# Editing a helical minibinder against a bacterial sigma factor

The starting design is a 64-residue minibinder whose second and third helices rest against a bacterial RNA polymerase sigma factor of the sigma-70 family. All structures and binding effects described here are predicted by computation, not measured.

Target sequence: MKTEDFYRRYGNMILSIAYRITGNNADAWDILQDTVLEFEKRKPEGNIKAWAGKVATNKAINLVKKENRIIDPPDIEVDSVERKLEKKEIGKIVNDALLTLSPIERAVVTLKKYENMSHREIARVLEITEENSRVILMRSLKKLKRVLEPLIGGVL

Starting binder: MTEEEKQLERLKKAAEKVKTPDEAFEAFYDKLVHLLQSKDPKVEKLTMQAIKDLIETAKKKRAQ

Predicted complex (target, then binder):
Amino acid sequence: MKTEDFYRRYGNMILSIAYRITGNNADAWDILQDTVLEFEKRKPEGNIKAWAGKVATNKAINLVKKENRIIDPPDIEVDSVERKLEKKEIGKIVNDALLTLSPIERAVVTLKKYENMSHREIARVLEITEENSRVILMRSLKKLKRVLEPLIGGVL
Amino acid sequence: MTEEEKQLERLKKAAEKVKTPDEAFEAFYDKLVHLLQSKDPKVEKLTMQAIKDLIETAKKKRAQ
Repeated sequence: MKTEDFYRRYGNMILSIAYRITGNNADAWDILQDTVLEFEKRKPEGNIKAWAGKVATNKAINLVKKENRIIDPPDIEVDSVERKLEKKEIGKIVNDALLTLSPIERAVVTLKKYENMSHREIARVLEITEENSRVILMRSLKKLKRVLEPLIGGVL
Repeated sequence: MTEEEKQLERLKKAAEKVKTPDEAFEAFYDKLVHLLQSKDPKVEKLTMQAIKDLIETAKKKRAQ
């Protein structure tokens, strides 16, 4: 696979993963650039999608740890959401909710819900067990439910 | 039918099978993800309306 084909096929996936773990567009573009350079240098064979997902995820987690981005979770204001219920505002609320999770939790939610990976694929990417991937997802969704519950008024 | 339209229909059917609050939340979260990944303006509008209807129904139940 040529580097241009790799970028075209997996560039959006890499950006999605990197943005949802780091919470920063500039960092996501840097991770994309670094992942493409590593692809060109190493020329991996086999499951290129899994390789790209693993490299992007690892770079994003390492960046978050290196920059000491342990900050308090953002507050979510229910009244503001109800009055300005537009796609852009929902996007901000959902992304802020993801930032209340640990980096590994963000990775599992992103890979499962946004990139449609199976728990078997996630286990391979993150070097965890399938069972750990299931438990992390369940725990992450319960945390997201608590943070996002004001958005739906507790209807469930 | 487009893939985005098919996905919205799958999400609607999945919501009909919900039995627990955790399952209900996951179904809601999946609609949020679908909205955020939508590139078809028609599907985006329909998904947004489904989300708004759920939120409005929740407000009415709280007020009772």

Helix 2 supplies most of the interface. The binder's Phe25, Phe28, Tyr29, Leu32, Leu35 and Leu36 cover a hydrophobic target surface that includes Ile90, Val94, Leu141, Leu144, Leu148 and Ile152, with Met48 and Ile55 joining from binder helix 3. Acidic binder residues form salt bridges with target lysines: Asp22 with Lys145, Glu26 and Asp30 with Lys113, and Glu44 with Lys87.

Each trial edits the best design so far, called the reference, and is compared with it.

## Trial 1: Gln7Arg, Ser38Val, Arg62Lys

With Gln7Arg, Ser38Val and Arg62Lys, the design is predicted to bind better. Where Arg62 only grazes target Gly153, Lys62 hydrogen-bonds to the backbone of target Gly154 and lies against Val155. Arg7 newly brushes target Lys113 and Asn116, Val38 keeps the backbone hydrogen bond to target Lys87, and the binder's Phe28 gains target Leu156. Closer contact with the target's tail may explain the gain, though no edit is isolated. All three enter the reference.

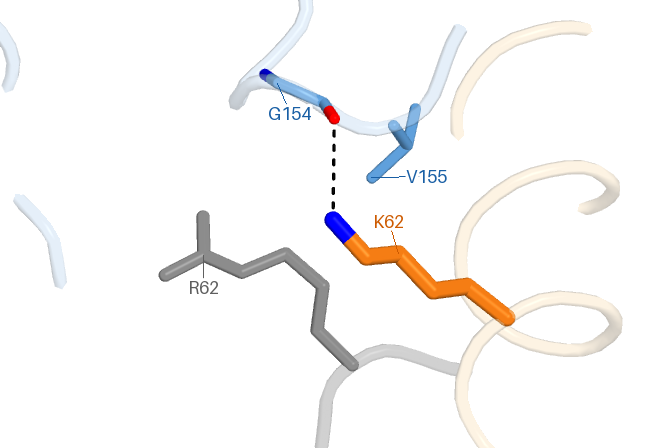
Arg62Lys beside target Gly154 and Val155, with the old binder laid onto the new pose, the old side chain gray, the new one orange and target residues blue. Throughout, dashed lines are the polar contacts of just the one model drawn; the description keeps to bonds found in a majority of the models.

## Trial 2: Thr2Ser, Ala58Gln

Thr2Ser with Ala58Gln ranks far lower. Position 2 makes no lasting target contact in either form. In helix 3, Ala58 touches target Val155, and the longer glutamine also reaches Leu156. Pressing a polar amide against these hydrophobic residues may be costly, so an added contact need not be a gain.

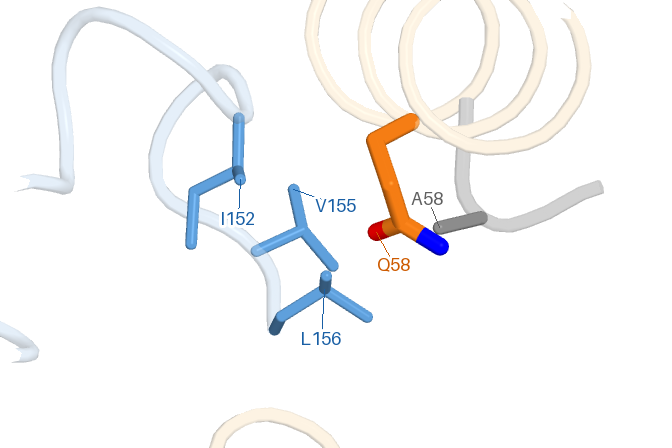
Ala58Gln with target Ile152, Val155 and Leu156.

## Trial 3: Phe25Pro, Gln37Leu, Ile55Val

Phe25Pro, Gln37Leu and Ile55Val give a far poorer predicted binder, which cannot be placed reliably on the target. In the reference, Phe25 nestles among target Leu141, Leu144, Lys145 and Leu148, Gln37 hydrogen-bonds to the backbone of target Tyr114, and Ile55 meets target Ile152. Proline is a plausible culprit because it removes the ring and tends to disrupt helices, but the other edits may contribute.

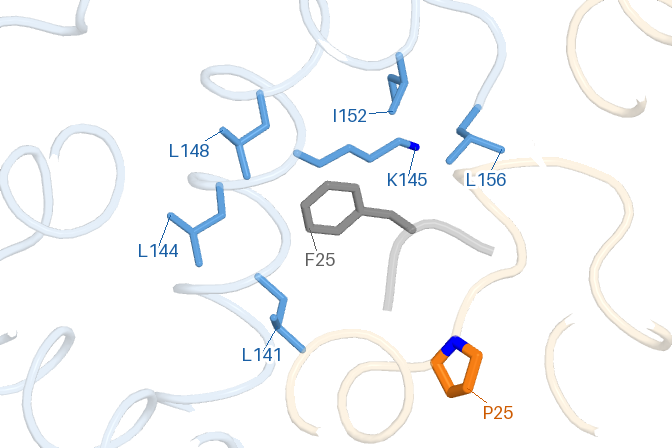
Phe25Pro, laid onto the earlier design's pose, near target Leu141, Leu144, Lys145 and Leu148.

## Trial 4: Leu32Ile, Leu35Ala

Leu32Ile and Leu35Ala together are expected to hurt binding greatly. Ile32 keeps target Val94 and adds Ile90. Ala35 retains the backbone hydrogen bond to target Lys87 but loses leucine's side-chain contact with Lys87 and Ile90, while the binder's Leu36 loses target Val94. Thinner hydrophobic cover from this part of helix 2 is a likely cause.

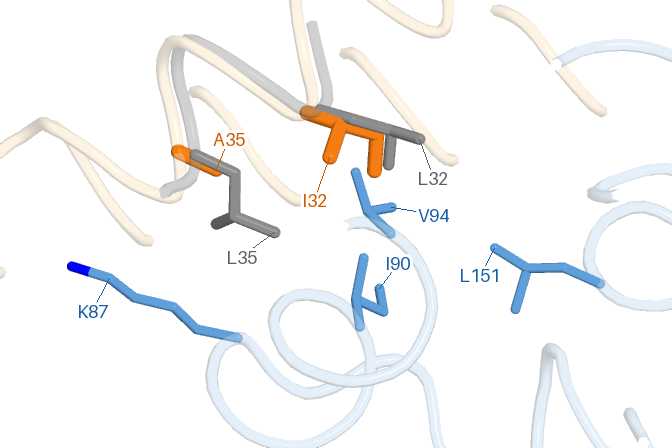
Leu32Ile and Leu35Ala facing target Lys87, Ile90 and Val94.

## Trial 5: Phe28Tyr, Val33Trp, Val38Trp

The variant carrying Phe28Tyr, Val33Trp and Val38Trp ranks far lower, and its position on the target is uncertain. In the reference, Phe28 meets target Leu151, Ile152 and Leu156, a nonpolar setting that may not welcome a hydroxyl. Val33 fits against target Lys113 and Tyr114, where tryptophan may be too large, and the edit at 38 adds bulk to the loop beside target Lys87.

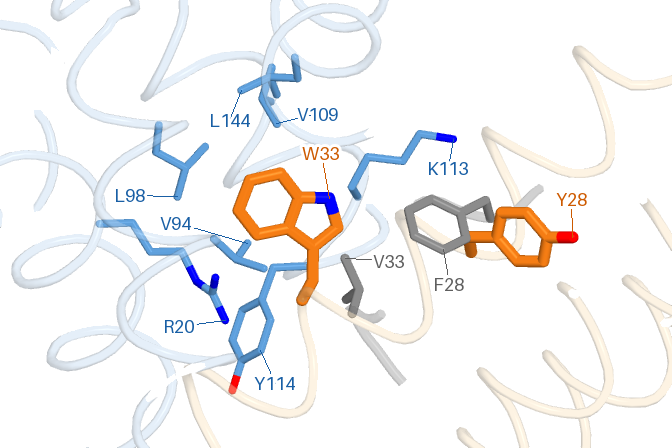
Val33Trp and Phe28Tyr with target residues including Val94, Lys113 and Tyr114.

## Trial 6: Pro21Arg, Gln37Ser

Pro21Arg and Gln37Ser yield a design predicted to bind far worse. Early in helix 2, Arg21 leans on target Leu156, which proline only skims. Ser37 loses the hydrogen bond to the backbone of target Tyr114, presumably for lack of reach. That loss could account for the drop, as could a new positive charge near target Lys145.

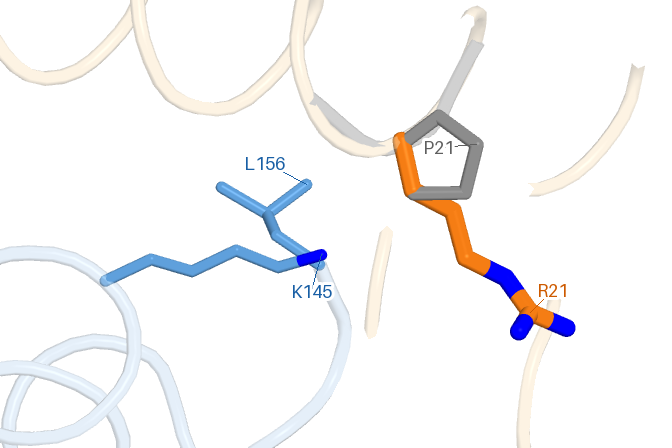
Pro21Arg beside target Lys145 and Leu156.

## Trial 7: Leu32Val, Gln37Phe, Lys59Ala

A far poorer predicted binder results from Leu32Val, Gln37Phe and Lys59Ala. Its modelled complex is unreliable, leaving only the old contacts as clues. The edits shorten the side chains that meet target Val94 and Val155, at 32 and 59 respectively, and phenylalanine cannot reproduce Gln37's hydrogen bond to the target backbone.

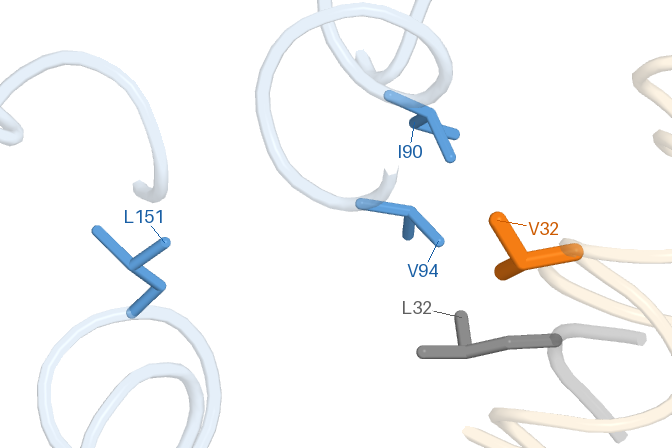
Leu32Val with target Ile90, Val94 and Leu151.

## Trial 8: Asp30Thr, Leu36Gly, Gln37Glu

Combining Asp30Thr, Leu36Gly and Gln37Glu is expected to hurt severely, and no dependable binding arrangement emerges. Each edit has a possible cost. Threonine lacks the charge for a salt bridge to target Lys113. Glycine favors helices poorly and removes the side chain covering target Gly91 and Val94. Glutamate's side chain, unlike glutamine's, cannot donate a hydrogen bond.

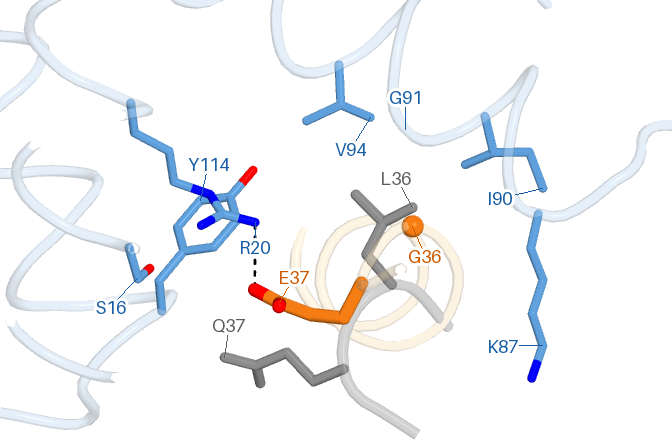
Leu36Gly and Gln37Glu near target Gly91, Val94 and Tyr114.

## Trial 9: Glu26Phe, Gln37Trp

With Glu26Phe and Gln37Trp, the design ranks lower. Phe26 gives up the salt bridge to target Lys113 and lies against Met138 and Leu141, while the binder's Phe25 loses its own contact with that leucine. Trp37 finds no consistent partner. The added aromatic surface apparently does not repay the lost polar interactions.

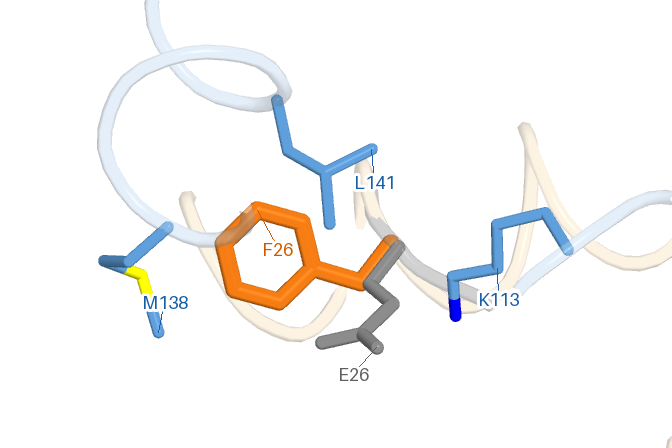
Glu26Phe among target Lys113, Met138 and Leu141.

## Trial 10: Leu36Gln, Thr57Ser, Ala58Gln

After Leu36Gln, Thr57Ser and Ala58Gln, the design is predicted to bind far worse. Gln36 keeps target Gly91 and Val94 and adds hydrogen bonds to Asn95 and Tyr114. However, the binder's Tyr29 stops nestling against target Tyr114, and Phe25 loses target Leu141. Position 57 stays off the interface, while Gln58 again meets target Val155 and Leu156. Either that polar mismatch or the disturbed aromatic contacts could outweigh the new bonds.

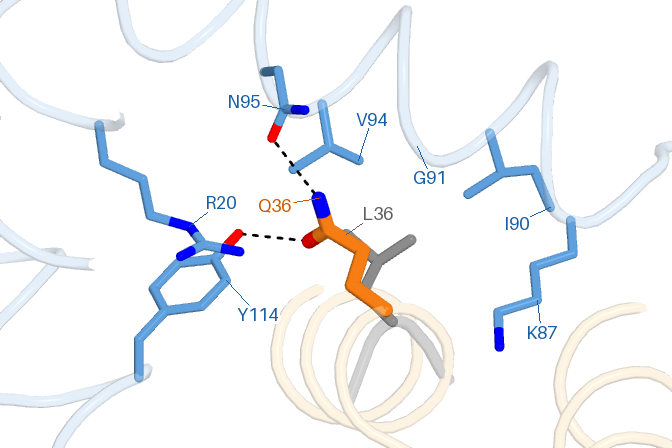
Leu36Gln with target Gly91, Val94, Asn95 and Tyr114.

## Trial 11: Ala24Pro, Phe25Pro, Glu44Asp

Ala24Pro, Phe25Pro and Glu44Asp together rank far lower, with no trustworthy placement on the target. Consecutive prolines probably distort helix 2 just where Phe25 meets the target's leucines, since proline lacks the backbone NH used in helical hydrogen bonds. Asp44 preserves the charge that pairs with target Lys87, making it the less likely cause.

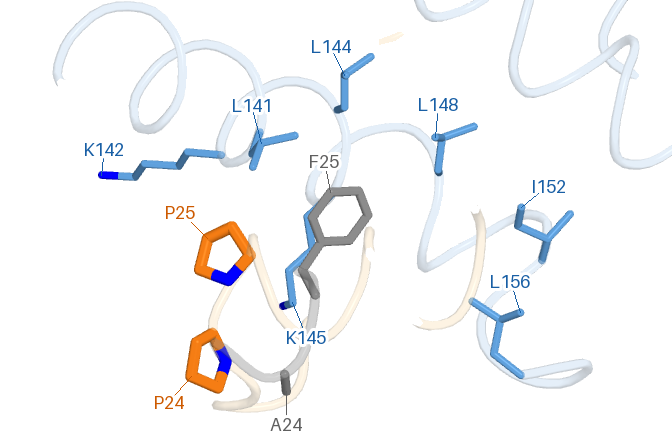
Phe25Pro and Ala24Pro near target Leu141, Lys145, Leu148 and Leu156.

## Trial 12: Lys31Leu, Ala58Gln

Lys31Leu with Ala58Gln makes a better predicted binder. The contacts do not explain why: position 31 has no regular target partner before or after, position 58 loses target Val155, and the binder's Leu32 loses target Val94. Unlike in trials 2 and 10, Gln58 does not settle against the target's hydrophobic tail. Leu31 might stabilize the binder itself, but neither edit can be credited alone. Both are carried into the new reference.

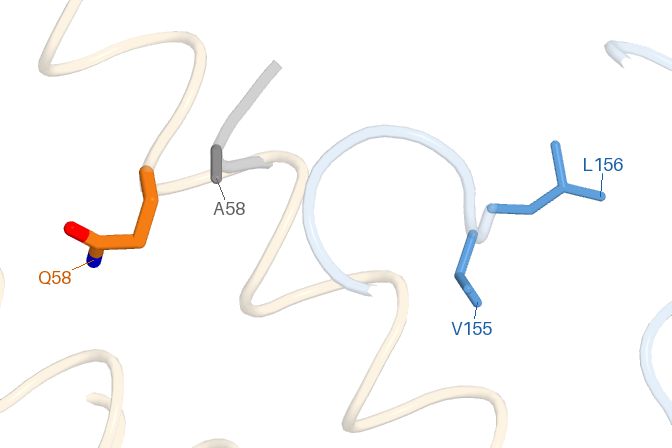
Ala58Gln with target Val155 and Leu156.

## Trial 13: Phe28Leu, Tyr29Phe

Phe28Leu and Tyr29Phe leave the ranking about the same. Leu28 keeps target Ile152 but loses Leu151. Phe29 loses target Tyr114, hydrogen bond included, yet retains Val94, Val109, Lys113, Leu141, Leu144 and Leu148. This suggests that the ring at 29 matters more than its hydroxyl. The reference is unchanged.

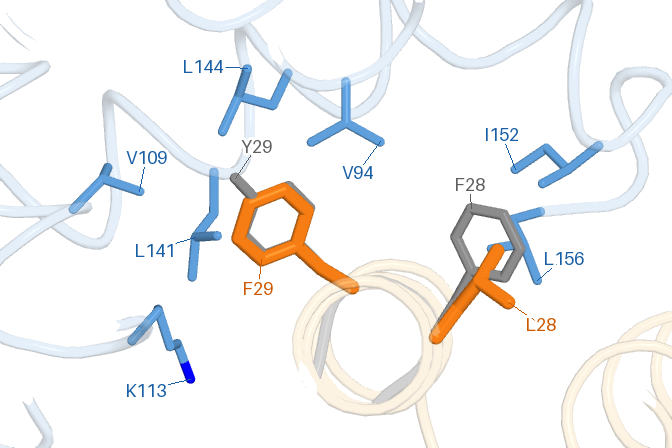
Tyr29Phe and Phe28Leu with target Val94, Val109, Leu144 and Ile152.

## Trial 14: Asp22Tyr, Phe25Asn, Leu36Gln

With Asp22Tyr, Phe25Asn and Leu36Gln, the design is predicted to bind about as well as the reference. Tyr22 trades the salt bridge to target Lys145 for contact with Met138 and Leu141. Asn25 loses target Leu144 and Leu148, while Gln36 hydrogen-bonds to target Asn95, Tyr114 and the Gly91 backbone.

The binder also shifts, moving its Phe28 from target Leu151 and Ile152 to Lys145, Leu148 and Glu149, and breaking Leu35's backbone bond to target Lys87. Gains seem to offset losses, and the edits are not kept.

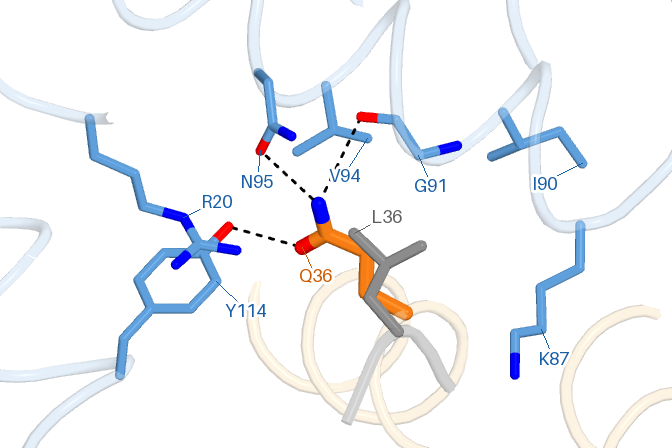
Leu36Gln beside target Ile90, Gly91, Asn95 and Tyr114.

## Trial 15: Val33Tyr, Leu35Met

The pair Val33Tyr and Leu35Met is expected to hurt a great deal. Met35 preserves leucine's contacts, but Tyr33 loses target Lys113 and keeps only Tyr114. The binder's Gln37 loses its hydrogen bond and Met48 parts from target Ile90, although Asp22 gains a salt bridge to target Lys142. Together with trial 5, this hints that a large ring fits poorly at 33.

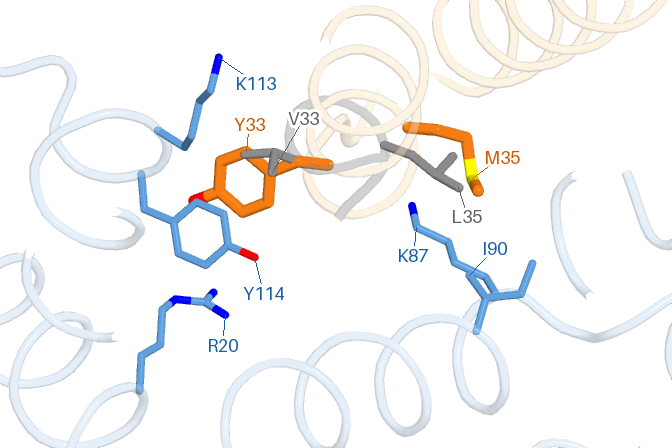
Leu35Met and Val33Tyr facing target Lys87, Ile90, Lys113 and Tyr114.

## Trial 16: Glu26Leu, Tyr29Phe, Glu44Ile

Glu26Leu, Tyr29Phe and Glu44Ile produce a poorer predicted binder. Leu26 and Ile44 still touch the target but cannot form the salt bridges to its Lys113 and Lys87. Phe29 loses target Val94 and Tyr114. Because Tyr29Phe appears tolerated in trial 13, the missing charges are the likelier explanation.

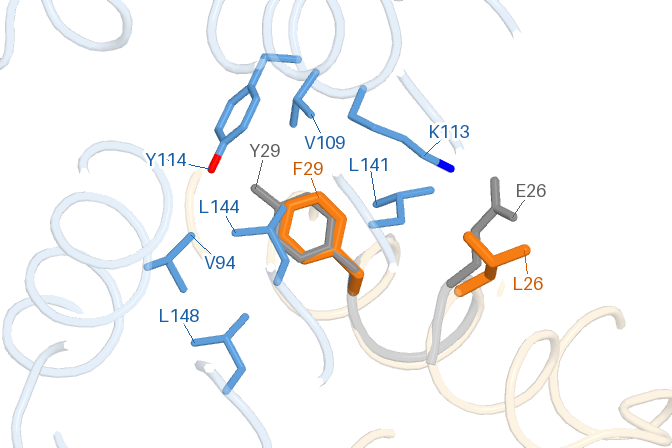
Tyr29Phe and Glu26Leu with target Val94, Lys113, Tyr114 and Leu141.

## Trial 17: Asp22Gln, Asp30Gln, Glu44Trp

The design with Asp22Gln, Asp30Gln and Glu44Trp ranks lower. Each edit removes a salt bridge: Gln22 only brushes target Lys145, Gln30 bonds to the backbone of target Lys113 instead, and Trp44 simply rests on target Lys87. The binder also loses Leu35's backbone bond and Met48's contact with target Ile90. Taken together, the neutral replacements seem a poor match for these lysines.

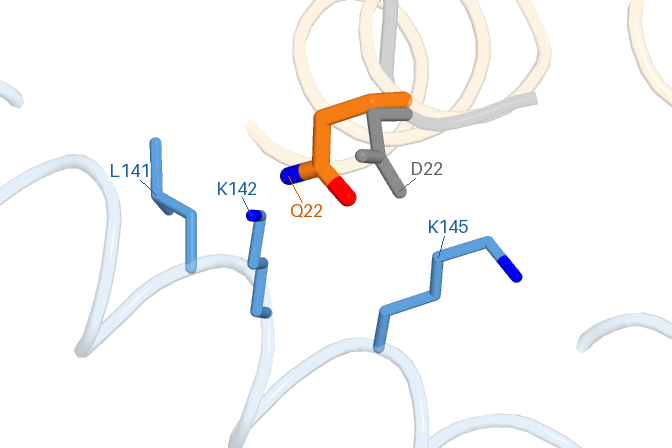
Asp22Gln near target Leu141, Lys142 and Lys145.

## Trial 18: Arg7Asp, Phe25Leu, Val38Ala

Arg7Asp, Phe25Leu and Val38Ala are together expected to hurt. Asp7 loses the hydrogen bond that Arg7 makes to target Asn116 in the current reference, while Ala38 keeps its backbone bond. Leu25 gains target Lys142 but no longer reaches Leu144 or Leu148, and the binder's Asp22 switches its salt bridge from target Lys145 to Lys142. A shallower fit at 25 or the lost arginine could be responsible.

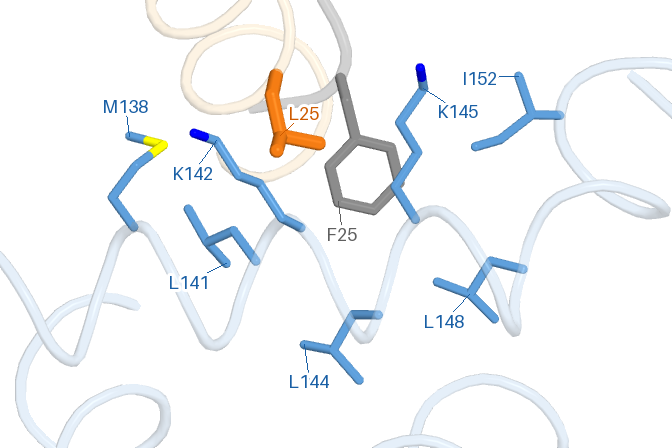
Phe25Leu with target Leu141, Lys142, Leu144, Lys145 and Leu148.

## Trial 19: Leu35Phe, Leu36Val, Glu44Asp

Leu35Phe, Leu36Val and Glu44Asp make little difference to predicted binding. The shorter Val36 only skims target Gly91 and Val94, but Phe35 covers target Lys87 and Ile90, and Asp44 preserves the salt bridge. Elsewhere in the binder, Leu32 regains target Val94, while Tyr29 and Met48 lose some contact. Extra bulk at 35 may compensate for less at 36. The reference stands.

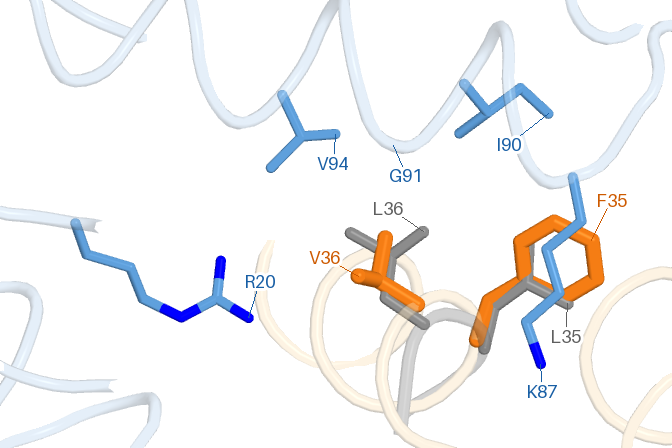
Leu36Val and Leu35Phe beside target Lys87, Ile90, Gly91 and Val94.

## The final design

The best design comes from trial 12 and carries Gln7Arg, Lys31Leu, Ser38Val, Ala58Gln and Arg62Lys. It ranks far higher than the start, and its interface is predicted with confidence.

Final binder: MTEEEKRLERLKKAAEKVKTPDEAFEAFYDLLVHLLQVKDPKVEKLTMQAIKDLIETQKKKKAQ

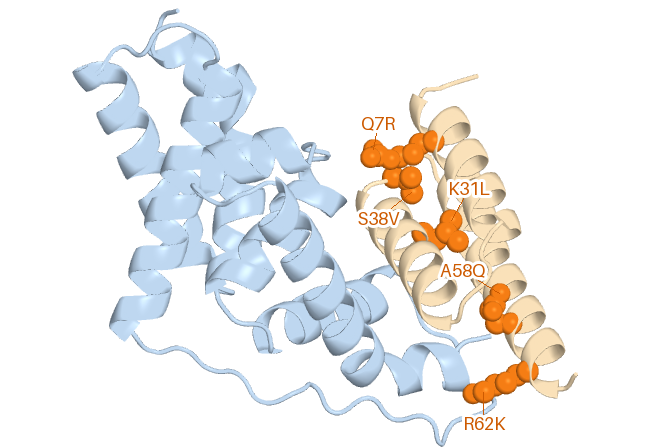
The whole final complex, with the target pale blue, the binder pale orange and side chains that differ from the start as orange spheres.

## What this target wants from a binder

The predictions favor an intact helix 2 with a hydrophobic face. Aromatic rings at binder positions 25 and 29 cover target Leu141, Leu144 and Leu148, although the hydroxyl at 29 seems dispensable and one shifted variant holds level without Phe25. Sizeable nonpolar side chains suit binder positions 28 and 55, at target Ile152, and 35, 36 and 48, around target Ile90. Position 36 can take valine or glutamine in some combinations.

Around that face, the predictions favor acids at binder positions 22, 26, 30 and 44 to meet target Lys145, Lys113 and Lys87. They also favor a compact Val33 and a hydrogen-bonding Gln37 beside target Tyr114, with Arg7 reaching target Asn116. Position 38 holds its backbone bond with serine, valine or alanine.

Changes to avoid are prolines at 24 or 25, large rings at 33, very small residues at 35 or 36, replacement of Gln37, and removal of several salt bridges at once. These lessons are inferred from grouped edits. The predicted gains come from changes at or beyond the edge of the interface that leave its central residues in place.